# Designing a nanobody against a Flavobacteriaceae monooxygenase

A helix-borne phenylalanine, with isoleucines and a lysine nearby, marks the binding site on our target, an antibiotic biosynthesis monooxygenase from Flavobacteriaceae. All structures and binding effects here are computational predictions, with no experimental measurement behind them.

Target sequence: MIQRIWHGYTAPENAEAYETLLKEDIMPGIANKQIPGYLGMQILRRVSEENQGEIEFITIMNFSKLEDIKGFVGKNYAMANLPEKAVKLMKRYDTQSQHYDIRDQQEY

Starting nanobody: EVQLQASGGGLVQAGGSLRLSCAASRSDVNFYYMGWYRQAPGKQRELVASIDGFGDEKYPDSVKGRFAISRDNAENTVYLQMNSLKPEDTAVYYCNTKTLNGEEFWGQGTQVTVSS

Here is the predicted structure of the unmutated complex.
């Protein structure tokens, strides 16, 4: 199982709109496409007590295998894939994603 | 450098159909935006259809319900299915792509002629 991780950053005034877009539009929309090998998604918003001028979000997508990601992104699987409506809300964002194999996971 | 190869144009009678395709020359580039534009003589170039990396589609009212855009991300190819063609659809059709790095690319165009 491969985790695909991406980082994006909004201006503070766009953070709520972006989070709503992720939860109510993007995540359900991806699930409804029934992409072969796609297993699910987590959405993270950075916890911070300091005003940084930007709000960090992380998306973690789970895929069965690396080859399945090419059906989502294209042949260069390291490149990010963003809908235009998300790009419009970003202050800055990673143009690439990182990919990790899960080696162990425990719950206590 | 990305080159876009558009094909599938031609002469068709009104009410007919055509399918355009546009393939990128490089497989190592991903596009968050792919679109089709058209330009008739003496007119401005206009959007006909667009699709983003998530498959979200946009159409102007003039073609909505008649044209359908699709993409194959694995092949870096965008398609335009044109149905119920009208003489006013006669134009040169251009494909357009954009990367997240701000790069924009245009194809050379393919002529579509719809006879009455």

Numbering is sequential along each chain, with no antibody scheme applied. Each variant carries mutations in the nanobody's binding loops, the CDRs, and is compared with the reference, the best design so far.

## 1. Y32F + L100I

Is Y32F + L100I beneficial, detrimental or neutral?

Prediction: Detrimental.

In CDR1, Y32 rests against target E84 and V87. In CDR3, L100 nestles among target A80, L82, Y93 and T95, with a backbone hydrogen bond to Y93. Removing a hydroxyl and moving a branch look like mild changes, yet the variant has no reliable placement. Either could be responsible.

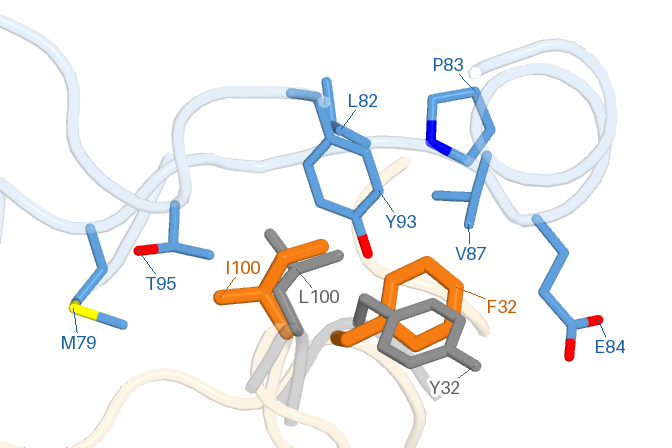
Y32F and L100I near target L82, E84, V87 and Y93, with old side chains gray, new ones orange and target residues blue. Here and below, any dashes link polar atoms that lie close in one sampled model; only those that persist from model to model count as bonds in the text.

## 2. Y33L + G102D

Does Y33L + G102D strengthen or weaken the complex?

Prediction: Weakens it greatly.

Y33 in CDR1 only grazes target E84, and G102 in CDR3 has no lasting contact, so the contacts do not explain why the binding mode becomes uncertain. Replacing a flexible glycine with a charged residue may disturb CDR3.

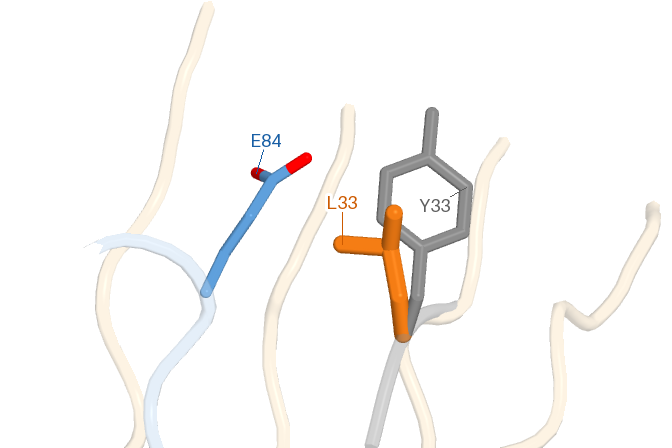
Y33L beside target E84, overlaid on the reference pose.

## 3. D28E + Y33K

Is D28E + Y33K affinity-enhancing, affinity-reducing or affinity-neutral?

Prediction: Strongly affinity-reducing.

D28 in CDR1 bonds to target N76 through its backbone, which glutamate could also do. A lysine at 33 could in principle pair with target E84. No dependable complex emerges, however: a nearby opposite charge does not guarantee a salt bridge.

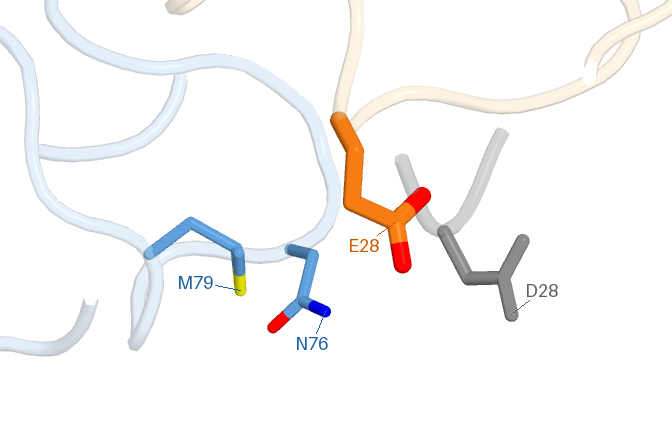
D28E near target N76 and M79, overlaid on the reference pose.

## 4. N30K + Y32W

Would N30K + Y32W bind more weakly or more strongly than the reference?

Prediction: Much more weakly, most likely.

N30 in CDR1 hydrogen-bonds to the backbone of target N76 and touches M79. Lysine replaces its compact amide with a long, charged chain, while tryptophan enlarges the ring beside target V87. The pose is uncertain, perhaps because CDR1 becomes crowded.

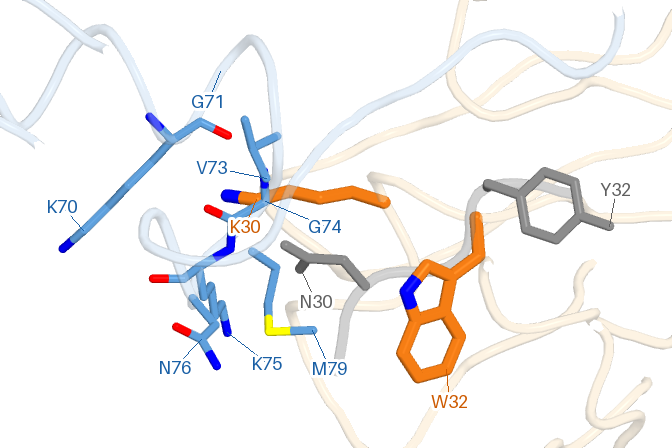
N30K and Y32W near target V73, N76 and M79, overlaid on the reference pose.

## 5. G53R + L100V

Which label suits G53R + L100V: beneficial, detrimental or neutral?

Prediction: Highly detrimental.

G53 in CDR2 makes a backbone hydrogen bond to target N81, an approach that may leave no room for arginine. Valine shortens the hydrophobic side chain beside target L82. No convincing arrangement results, and this variant alone cannot separate the two effects.

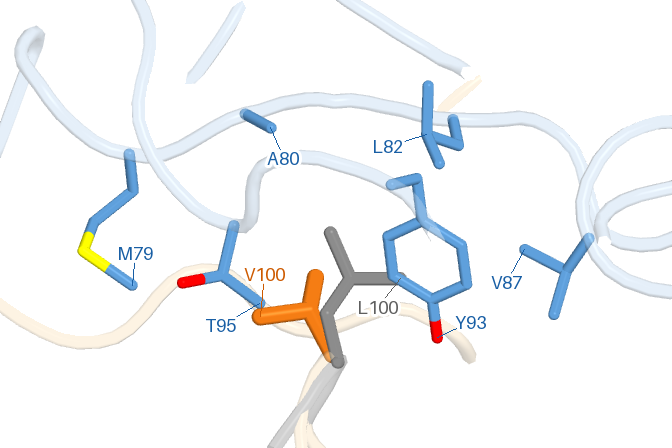
L100V among target A80, L82, Y93 and T95, overlaid on the reference pose.

## 6. V29Y + G55Y

Does V29Y + G55Y make the complex stronger or weaker?

Prediction: Much stronger.

G55 in CDR2 only brushes target K33. Y55 lies against target K33, I35 and F72, a good setting for a ring that can cover both hydrophobic residues and lysine's carbon chain. The backbone bond to K33 passes from binder F54 to Y55. F54 also reaches target M61, and framework N73 meets target V73.

Position 29 in CDR1 has no stable contact before or after, so Y55 is the likelier source of the gain. Both mutations enter the reference.

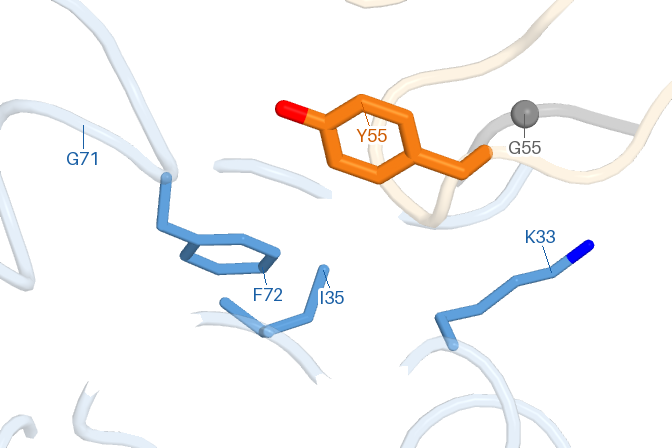
G55Y beside target K33, I35 and F72.

## 7. N30D + Y55W

Does N30D + Y55W enhance affinity, reduce it or leave it unchanged?

Prediction: Reduces it sharply.

W55 covers the same target residues as tyrosine but loses the backbone bond to K33. D30 keeps target M79 while losing the hydrogen bonds to the V73 and N76 backbones, plausibly because aspartate lacks asparagine's donor group. Binder D52 also lets go of target P83 and the E84 backbone. New contacts to target K70 and L82 evidently do not compensate.

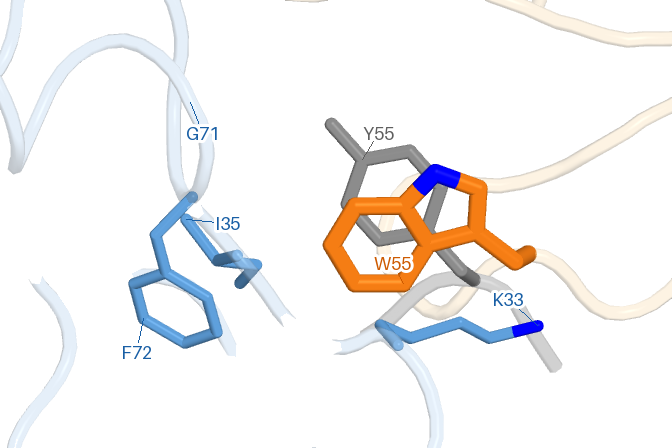
Y55W next to target K33, I35 and F72.

## 8. N30F + F54R

Would N30F + F54R bind more loosely or more tightly than the reference?

Prediction: Far more loosely, most likely.

F54 in CDR2 fills a largely hydrophobic pocket formed by target I26, I30, M61, F72, N81, L82 and P83. Burying arginine's charge there should be costly, and phenylalanine at 30 cannot make the amide's hydrogen bonds. The variant finds no trustworthy pose.

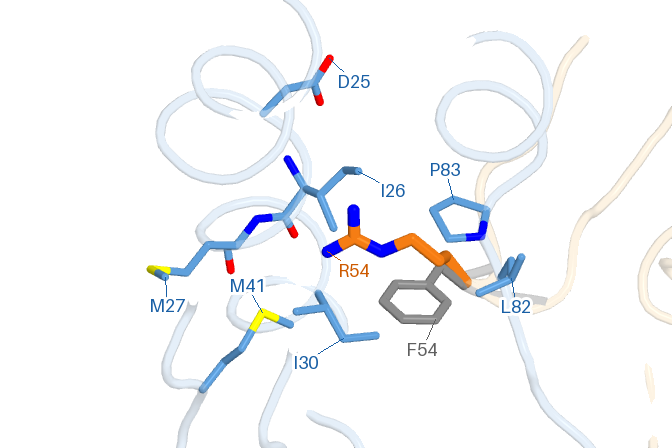
F54R near target I26, I30, L82 and P83, overlaid on the reference pose.

## 9. D56Y + L100V

Is D56Y + L100V beneficial, detrimental or neutral?

Prediction: Beneficial.

D56 in CDR2 forms a salt bridge with target K85. Y56 trades this for packing against target D25, P83 and K85, plus hydrogen bonds to D25, including its backbone. That broader fit may be worth more than an exposed charge pair.

V100 keeps target A80, L82 and the backbone bond to Y93, and exchanges packing on Y93 for M79 and T95. Valine is thus tolerated here, which casts suspicion on G53R in variant 5. Both mutations are carried forward.

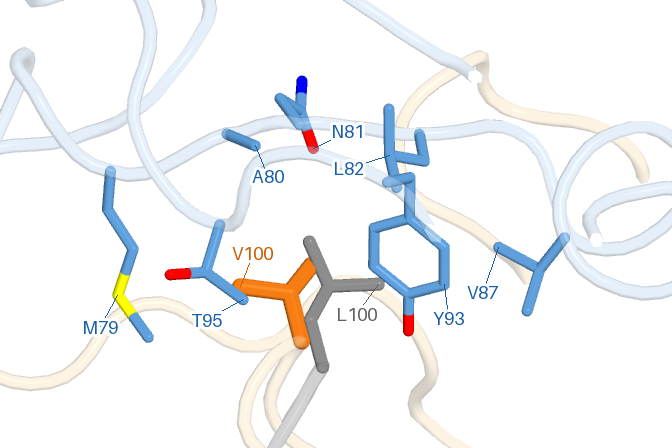
L100V among target M79, A80, L82, Y93 and T95.

## 10. D28H + F54L

Does D28H + F54L strengthen or weaken the complex?

Prediction: Weakens it considerably.

H28 preserves the backbone bond to target N76. L54 still touches target I30, F72 and P83 but no longer I26, M61, N81 or L82, and binder Y55 slips off target I35. CDR1 gains hydrogen bonds, yet leucine seems too small for the pocket.

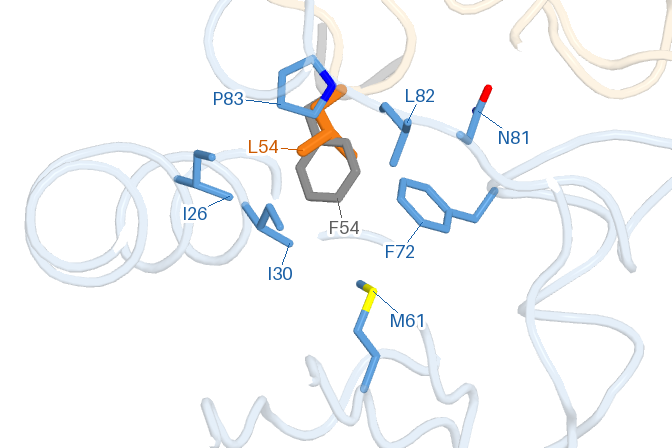
F54L among target I26, I30, M61, F72 and P83.

## 11. D28Q + F54I

Is D28Q + F54I affinity-enhancing, affinity-reducing or affinity-neutral?

Prediction: Markedly affinity-reducing.

Q28 also keeps the bond to target N76. I54 retains only target F72 from the pocket and adds a backbone bond to K33. The nanobody shifts: Y55 moves from target I35 to I26 and I30, and G53 loses its bond to target N81. Hydrophobicity without the ring's shape appears insufficient.

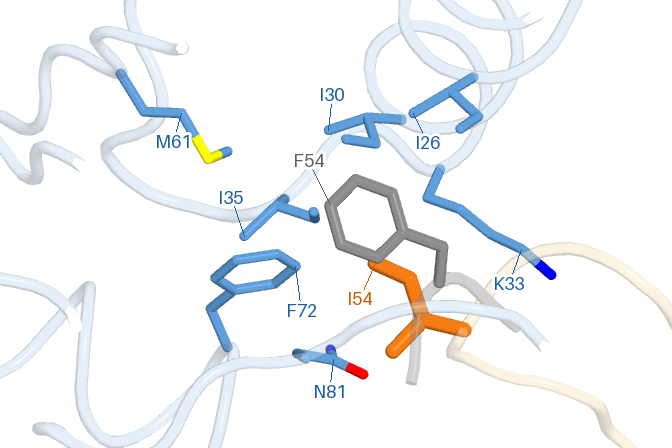
F54I near target I30, K33 and F72.

## 12. D52S + Y55F

Would D52S + Y55F bind more weakly or more strongly than the reference?

Prediction: Much more weakly, most likely.

D52 in CDR2 sits against target P83 and E84 and hydrogen-bonds to the E84 backbone, which a shorter serine may not reach. F55 keeps the ring beside target F72 but drops the hydroxyl. With no reliable pose, the cause remains open.

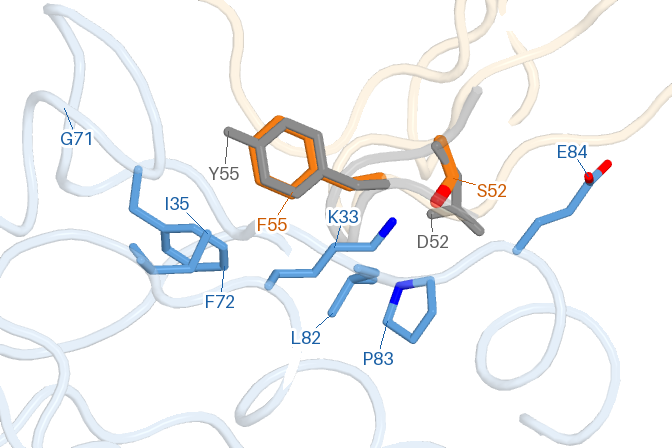
D52S and Y55F near target K33, F72, P83 and E84, overlaid on the reference pose.

## 13. F54A + K58N

Which label suits F54A + K58N: beneficial, detrimental or neutral?

Prediction: Severely detrimental.

Alanine would leave the hydrophobic pocket nearly empty. Asparagine removes the salt bridge from CDR2's K58 to target E84, though it also removes a like charge near target K88. The binding mode is unresolved, consistent with the other replacements of F54.

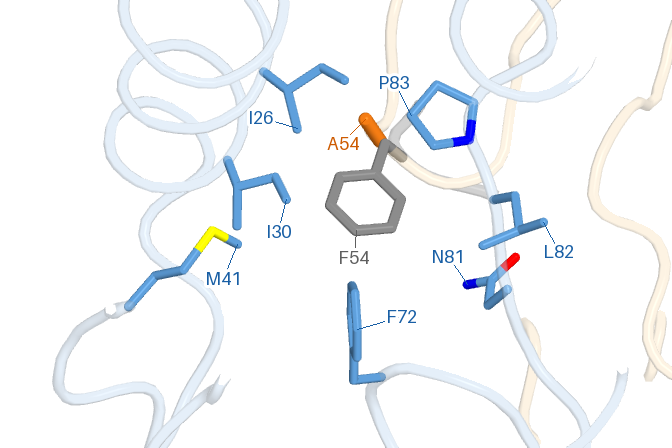
F54A near target I26, I30, F72 and L82.

## 14. Y29V + Y33L

Does Y29V + Y33L make the complex stronger or weaker?

Prediction: Stronger.

The restored V29 just skims target M79, where tyrosine had no stable contact. L33 rests on target E84, as Y33 does in the reference. These contacts do not explain the gain. The result does suggest that Y29 was dispensable in variant 6, and that G102D may have been the problem in variant 2. Both mutations join the reference.

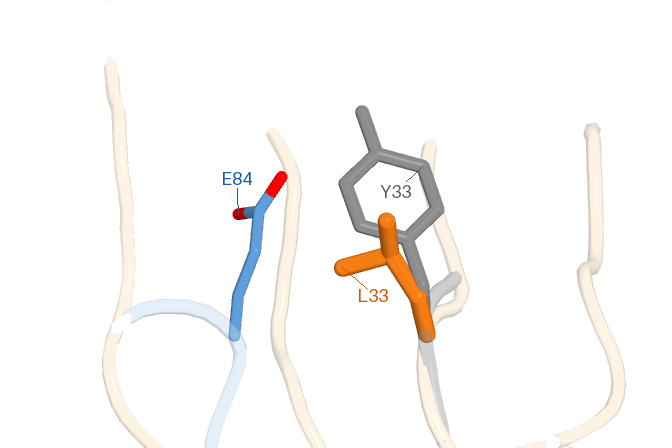
Y33L against target E84.

## 15. L33Y + Y55D

Does L33Y + Y55D enhance affinity, reduce it or leave it unchanged?

Prediction: Reduces it greatly.

Y33 keeps the contact with target E84. D55 gains a salt bridge to target K33 but gives up the ring's packing on K33, I35 and F72. Nearby, binder G53 loses a backbone bond to target L82, and F54 loses target M61. Covering this patch seems to matter more than matching its charge.

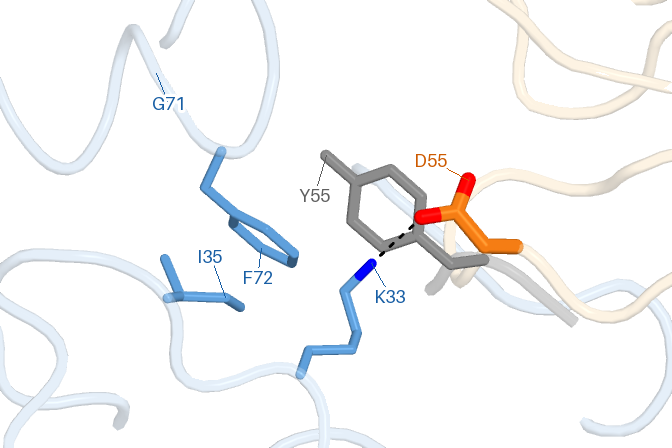
Y55D beside target K33, I35 and F72.

## 16. Y32T + K58P

Would Y32T + K58P bind more loosely or more tightly than the reference?

Prediction: Far more loosely, most likely.

Y32 now leans on target L82 and V87, which threonine may be too short to span. Proline removes the salt bridge to target E84 and could distort the end of CDR2. No credible placement emerges.

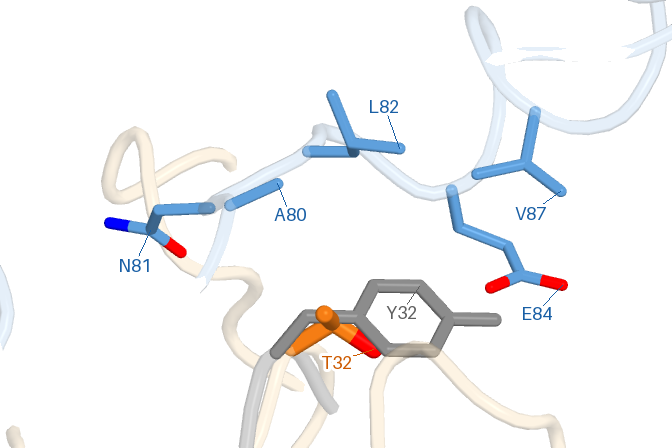
Y32T near target L82, E84 and V87.

## 17. N30Y + N101W

Is N30Y + N101W beneficial, detrimental or neutral?

Prediction: Detrimental.

Y30 keeps target V73 and M79 and gains a hydrogen bond to N81, but leaves G74 and N76. In CDR3, W101 touches target M79 and T95 yet loses asparagine's hydrogen bond to T95. Binder V100 also parts from target L82. The added bulk apparently does not repay these losses.

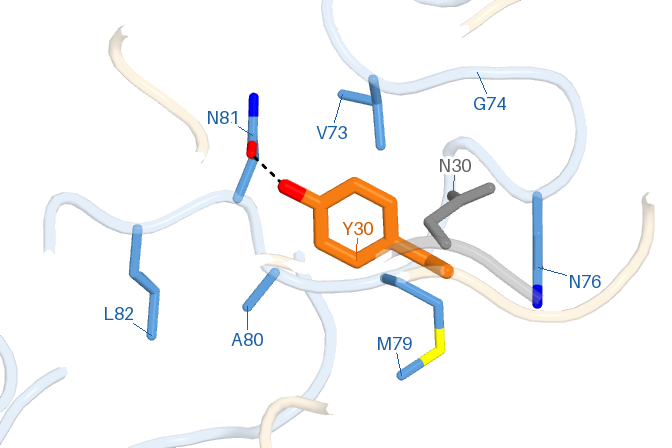
N30Y near target V73, N76, M79 and N81.

## 18. G53L + F54Y

Does G53L + F54Y strengthen or weaken the complex?

Prediction: Weakens it greatly.

G53 bonds through its backbone to target N81 and L82, so leucine may obstruct a close approach. Tyrosine would push a polar hydroxyl into the pocket that holds F54. Either could account for the lack of a dependable pose.

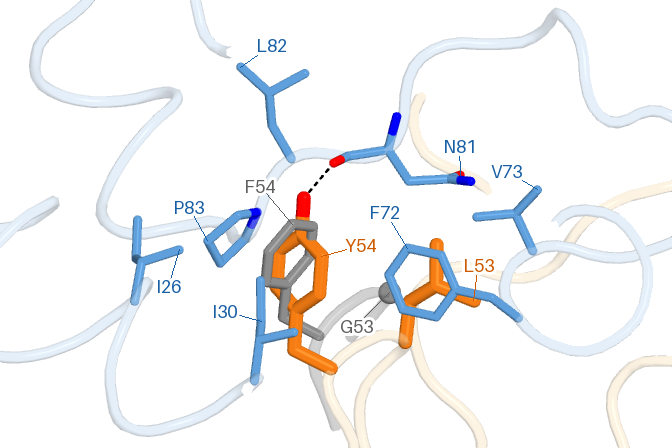
G53L and F54Y near target I30, F72, N81 and L82.

## What this target wants from a binder

The best design is variant 14, which differs from the start by Y33L + G55Y + D56Y + L100V. Its interface is modelled with confidence, and it is predicted to bind far better than the starting nanobody.

Final sequence: EVQLQASGGGLVQAGGSLRLSCAASRSDVNFYLMGWYRQAPGKQRELVASIDGFYYEKYPDSVKGRFAISRDNAENTVYLQMNSLKPEDTAVYYCNTKTVNGEEFWGQGTQVTVSS

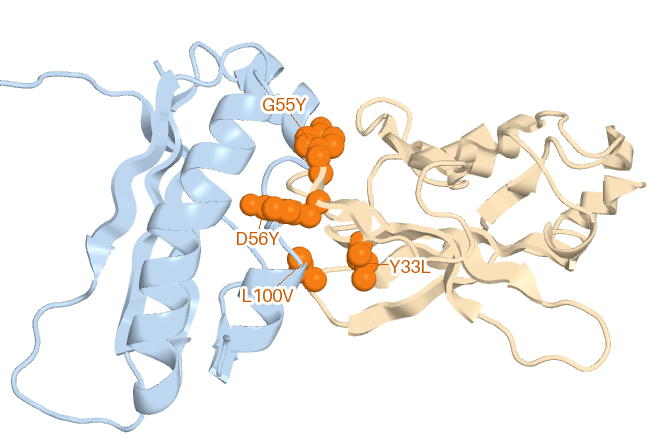
The final complex, with the target pale blue, the binder pale orange and side chains that differ from the start as orange spheres.

Mutations always came in pairs, so preferences at single positions are inferences. The predictions favor an aromatic CDR2: F54 in the pocket around target I26, I30 and F72, Y55 over target K33 and I35, and Y56 between target D25 and K85. Alongside them, they favor a glycine at 53 for close backbone bonding, D52 for the target E84 backbone and K58 for that residue's charge.

In CDR1, they favor a compact amide at 30 beside target N76, tyrosine at 32 against target L82 and V87, and leucine at 33. In CDR3, they favor a small hydrophobic residue at 100 and an asparagine at 101 bonding to target T95.

The predictions argue against smaller or more polar residues at 54, bulk at 53, charge or bulk at 30, and trading the ring at 55 for a salt bridge.